# Nanobody design against a bacterial chemotaxis protein

Target, a bacterial chemotaxis protein: MSKDSKTLLVGIFDQLRVLRATVAELESVAEIEVDALRGRQTVDVDDSIHLSFMKLQDQIGEMEETLATIAEATGEIPKL

Starting nanobody, numbered sequentially along the chain: QVQLQESGGGLVQAGGSLRLSCAASGSILSIYNADWDRQAPGKQRELVATILSSGTTLYADSVKGRFTISRDNAKNTVYLQMNSLKPEDTAVYYCNAFVRLGSGRLREYWGQGTQVTVSS

Modelled complex:
């Protein structure tokens, strides 16, 4: 794979790291907002928010592993 | 409170080796993903190496074959073995990790940076 392709691949992994950090920050903000609503329906809202953020983190992980598989198949990551 | 503590930097001659360590302290369940970045004076920070939760590793082209990232889950520590060092490897090296807290949440942490200086 060309030098430009290797640079793009590393760049995409860096962008996924930023996305994961942003998702984690959003989770923190959402939890503060749920705590502020305490006394109405905190249990049901907490479950929904938790499930949604778990799903987002899983999806980012799947993208990371898929890109790693592509990189290995193209010879960009010859070693694990 | 969680902290990442870097160590192992210093001055080394070209062709030499250094091993950087990044130890996570505090109430954590595990290190999920970890990375080493570096930044030379007047340059943008660049991703040097990453280790995914599966153990899969990735390297910038400039360090491939010379650097190895690894993780010791029992010690909550990430390492960067740097071999065949060149003057252009001179930079501040930063550890970054996503840490799974006791709550199950992932949170991002950065170390303070450790200076690596490679003389010719």

All structures and binding effects described here are computed predictions, and none has been measured.

## CDR2 and the neighbouring loops

Q: Is G55I+T56V+T57L+R105I harmful or helpful to the binder?

A: Very harmful, the prediction suggests, so the starting design remains the reference, the design each step builds on. Binder R105 forms salt bridges with target E27 and E31, while binder positions 55 to 57 make little contact. The variant has no reliable pose. Isoleucine cannot pair with acids, but the blame may be shared.

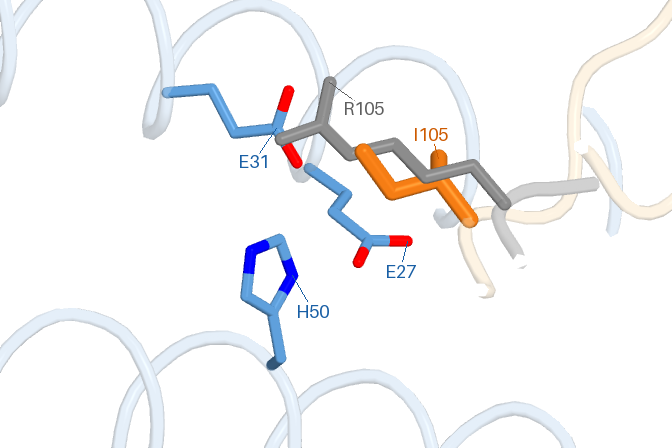
R105I near target E27, E31 and H50, with the old side chain gray, the new one orange and target residues blue. Each close-up shows one of several predicted models, with close polar atoms joined by dashes; the text goes by what most predictions agree on, which may be fewer bonds.

Q: Does L52F make the nanobody a weaker binder?

A: Yes, it is predicted to be far weaker. Binder L52 rests against target E64, and with phenylalanine the complex cannot be modelled confidently. The rigid ring may be too bulky here.

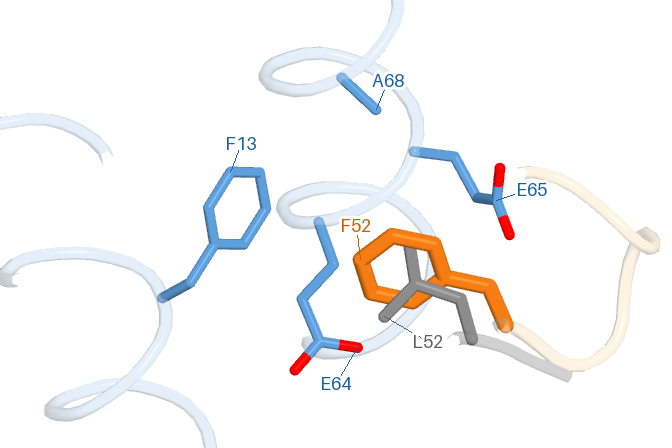
L52F beside target F13, E64, E65 and A68.

Q: Should Y32I+G55D+L58I+F98I be expected to keep, gain or lose binding?

A: It is expected to lose a great deal. In the reference, binder Y32 lies against target R20, L58 against target F13 and I77, and F98 against target R17, R20 and A21; G55 has no steady partner. The variant's placement is uncertain, and no single substitution can be blamed.

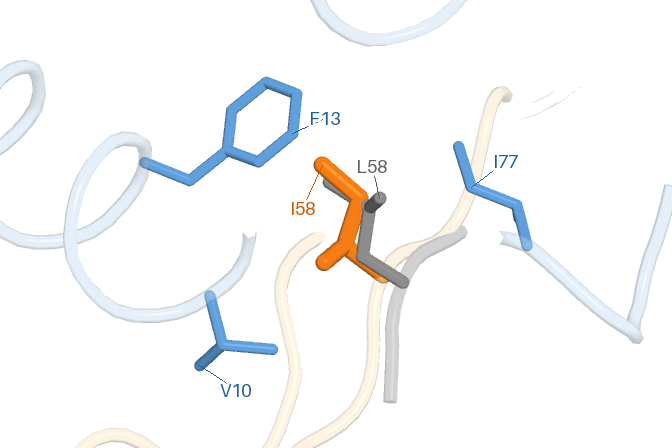
L58I with target V10, F13 and I77.

Q: Is Y32I alone expected to increase affinity?

A: No; little change is expected, and the reference stays. Isoleucine gives up the tyrosine's contact with target R20, which binder L106 now touches, and binder L47 leaves target D14. The aromatic ring at position 32 seems dispensable.

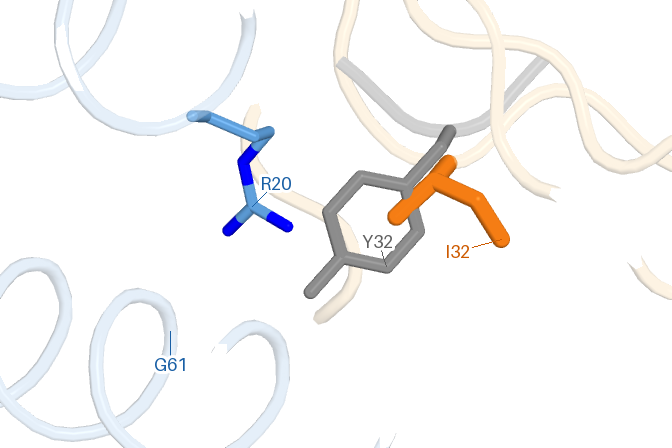
Y32I near target R20 and G61.

Q: Does T56K outperform the reference at binding?

A: Yes, it is predicted to, and it becomes the reference. Threonine only grazes target E65 and A68. Lysine forms a salt bridge with target E65, lies along A68 and hydrogen-bonds to T69, while binder L52 also gains contact with that glutamate. A long, positive side chain appears to suit this acidic stretch of helix.

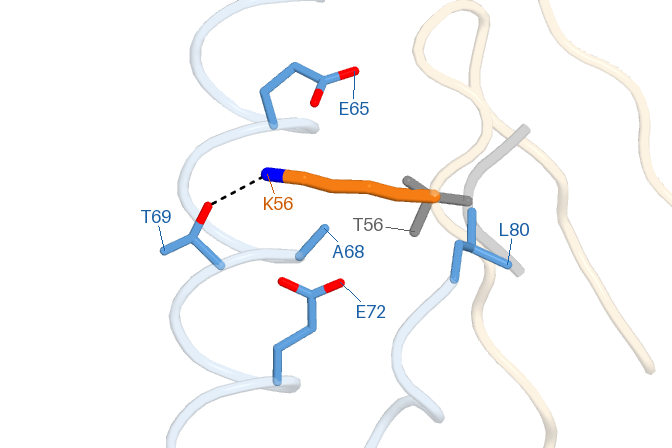
T56K among target E65, A68, T69 and E72.

## CDR3 and its supporting contacts

Q: Is N33S+K56S+L101R+S103N harmful or helpful?

A: Harmful, by prediction. Binder position 33 loses its hydrogen bond to target E64, and position 56 trades the lysine's contacts for just a hydrogen bond to target E65. Binder R101 and N103 find no steady partners. Serine is probably too short at both 33 and 56, and a new salt bridge from binder R105 to target D46 does not make up the difference.

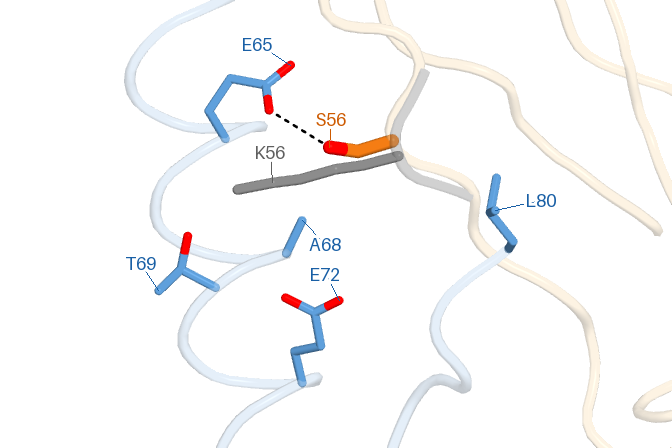
K56S facing target E65, A68, T69 and E72.

Q: Does L106W weaken binding to the target?

A: Yes, modelled binding is much weaker. Binder L106 sits against target Q57, whereas the tryptophan variant finds no dependable pose. There may be too little room for so large a ring system.

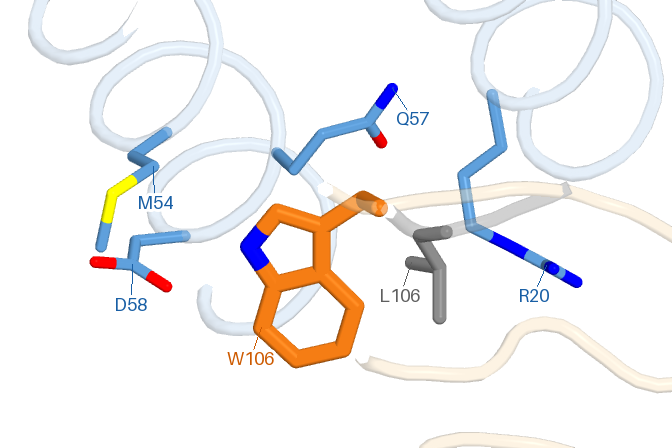
L106W near target R20, M54, Q57 and D58.

Q: Is S53Y+F98Q+G104N+R105K likely to keep, gain or lose binding?

A: A large loss is predicted. Binder S53 and G104 only brush the target, while R105 now pairs with target E31 and leans on H50. Lysine preserves that charge, so removing the binder's F98 ring is a plausible cause, but the step neither isolates it nor yields a trustworthy structure.

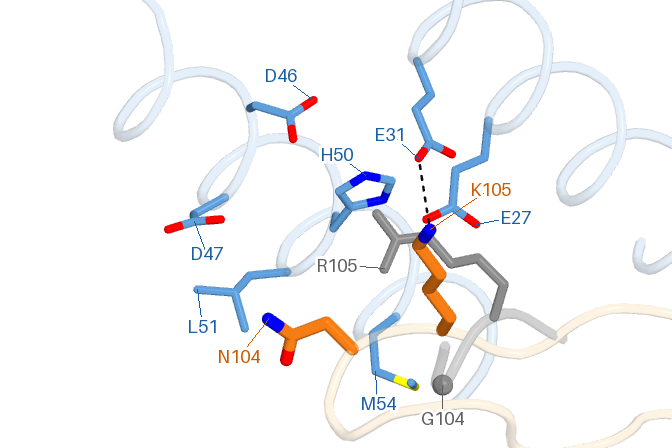
R105K and G104N with target E27, E31, D46 and H50.

Q: Is L52K+L58Q+R105T+L106S expected to increase affinity?

A: No; a steep decrease is expected. Binder L52 and L58 both touch target F13, L106 meets target Q57, and R105 pairs with target E31. The variant cannot be placed with confidence. Making these leucines polar while removing the arginine probably costs both nonpolar packing and charge pairing.

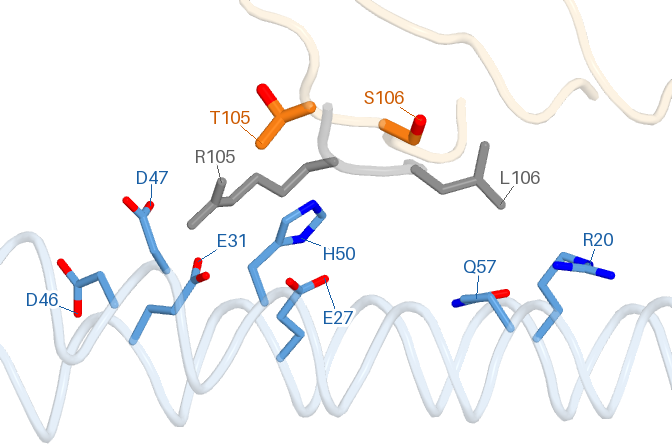
R105T and L106S, laid onto the earlier design's pose, near target E31, H50 and Q57.

## Around target R17, R20 and A21

Q: Does F98L outperform the reference at binding?

A: No, it is predicted to underperform badly. Binder F98 covers target R17, R20 and A21, and with leucine no convincing pose emerges. A flat ring can lie along arginine side chains, which a smaller, branched group probably does less well.

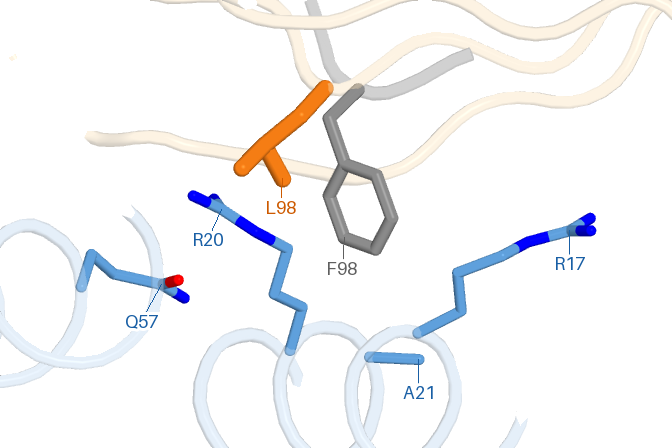
F98L against target R17, R20 and A21.

Q: Is Y32S+L58I+F98L+G104D harmful or helpful?

A: Harmful, according to the prediction. Binder L98 retains only target R20, and binder I58 keeps target F13 but loses I77, so thinner packing is a likely cause. Binder S32 hydrogen-bonds to target R20, and D104 skims target H50 and M54. The loss is smaller than with F98L alone, suggesting that something among the other substitutions compensates.

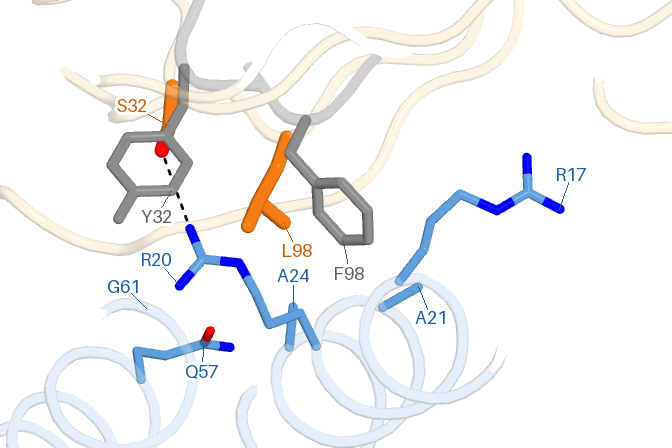
F98L and Y32S beside target R17, R20, A21 and Q57.

Q: Does L58I+F98Y+S103E+G104A make a weaker binder?

A: Yes, far weaker in the prediction. Binder S103 and G104 hardly reach target H50, whereas L58 and F98 are well engaged. Tyrosine keeps a ring at 98, but with several substitutions and no reliable pose, whether its hydroxyl is tolerated remains unknown.

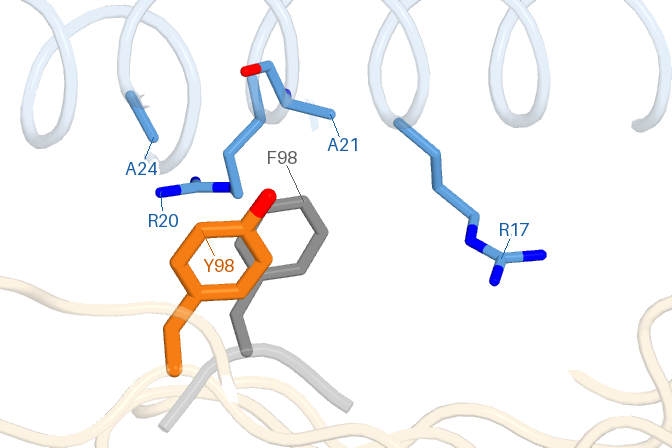
F98Y with target R17, R20, A21 and A24.

## Target F13 and the framework face

Q: Would Y32I+S54N+L58I+F98L be expected to keep, gain or lose binding?

A: It is expected to lose heavily. The substitutions disturb binder S54, which hydrogen-bonds to target E65, along with residues packed against target F13 and R20. The new contacts are too uncertain to read. F98L is damaging alone and could be enough to explain this result.

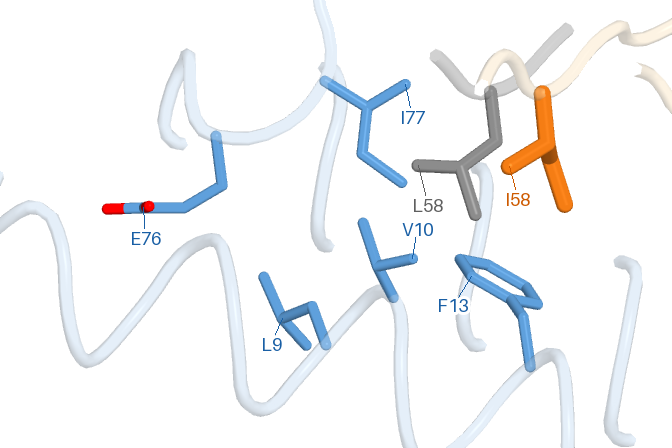
L58I among target L9, V10, F13 and I77.

Q: Is Y59F expected to raise affinity for the target?

A: No; about the same affinity is expected, and the substitution is not kept. Binder Y59 rests on target P78, while phenylalanine merely brushes target V10. Neither the hydroxyl nor the proline contact seems to contribute much.

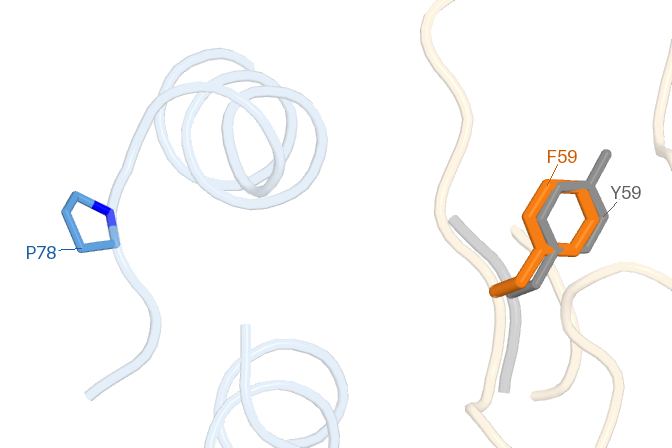
Y59F next to target P78.

Q: Does D35P outperform the reference at binding?

A: No, its computed binding falls far short. Binder D35 lies against target R17 and forms a salt bridge with it; the variant has no credible pose. Proline removes the charge and also constrains the backbone, and either could be responsible.

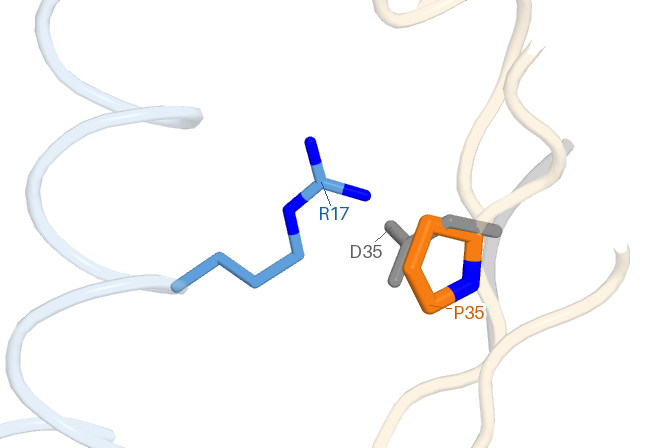
D35P opposite target R17.

Q: Is L58R harmful or helpful?

A: Strongly harmful, as modelled. Binder L58 nestles against target F13 and I77, and the arginine variant cannot be positioned reliably. Burying a charge against these nonpolar side chains would probably strip away its water with little in return.

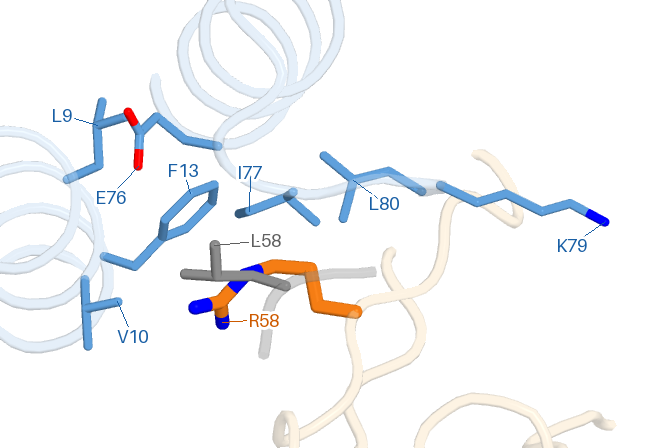
L58R near target L9, V10, F13 and I77.

## CDR1 and CDR3 across the helices

Q: Does N33R+G104S+R105K+L106T make the nanobody a weaker binder?

A: No, it is predicted to be stronger, and it becomes the reference. Binder N33 only hydrogen-bonds to target E64. R33 forms a salt bridge there, hydrogen-bonds to the backbone of target F13 and packs against target F13 and R17, despite the latter's like charge.

Binder K105 preserves the contacts with target E31 and H50, and S104 touches the target only lightly. Binder T106 stays against target Q57 and adds a backbone hydrogen bond to target E27. Elsewhere, binder Y32 reaches target Q57, and binder R100 reaches target M54. R33 has the richest new contacts, but the gain belongs to the whole set.

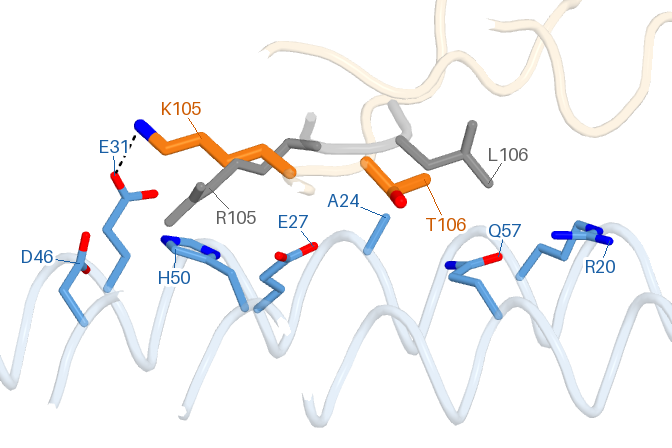
R105K and L106T with target E27, E31, H50 and Q57.

Q: Is Y32A+D35S+F98P+S103H likely to keep, gain or lose binding?

A: It is predicted to lose a great deal. Binder D35 and F98 both engage target R17, Y32 touches target R20 and Q57, and S103 grazes target H50. No dependable pose results. The single substitutions at 35 and 98 point to those positions as likely causes.

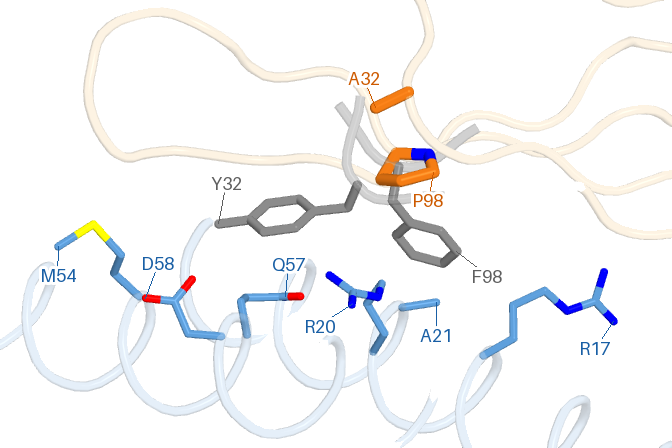
F98P and Y32A near target R17, R20, A21 and Q57.

Q: Is Y32S expected to increase affinity?

A: Yes, an increase is expected, and the variant becomes the reference. Tyrosine lies against target R20 and Q57, whereas serine scarcely reaches R20. Binder R33 now packs against target R20, and binder L47 gains target V10. The small side chain may help indirectly, by leaving room for the neighbouring arginine.

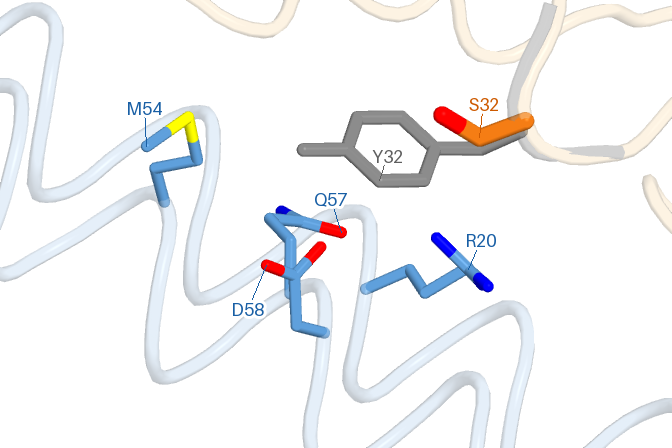
Y32S beside target R20, M54, Q57 and D58.

## The whole interface

The best design carries Y32S+N33R+T56K+G104S+R105K+L106T. It is predicted to bind far better than the start, with moderate confidence in the modelled interface.

Final sequence: QVQLQESGGGLVQAGGSLRLSCAASGSILSISRADWDRQAPGKQRELVATILSSGKTLYADSVKGRFTISRDNAKNTVYLQMNSLKPEDTAVYYCNAFVRLGSSKTREYWGQGTQVTVSS

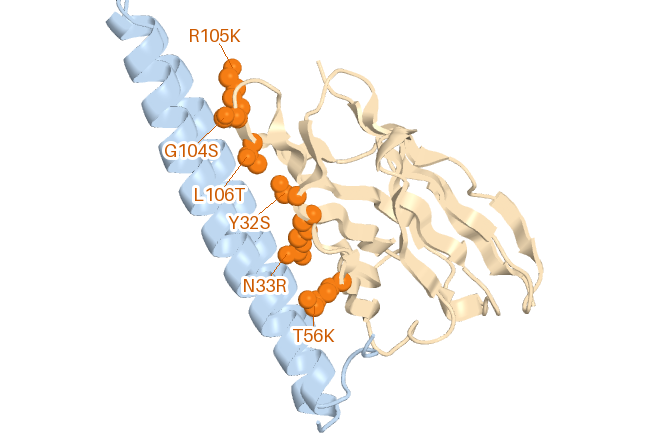
The final complex, with the target pale blue, the binder pale orange and side chains that differ from the start as orange spheres.

Around target R17 and R20, the predictions favor a binder with phenylalanine at 98 and aspartate at 35, supported by the untested D37. Against target F13, they favor leucines at binder positions 52 and 58.

Opposite the target's acids, they favor long, positive side chains: binder K56 for target E65, R33 for target E64 and K105 for target E31. Of these, only K56 is tested alone. A small serine at binder position 32 is favored alongside R33, and threonine at 106 is accommodated as part of a set.

The predictions argue against larger rings at binder positions 52 and 106, arginine at 58, proline at 35 and giving up the phenylalanine at 98.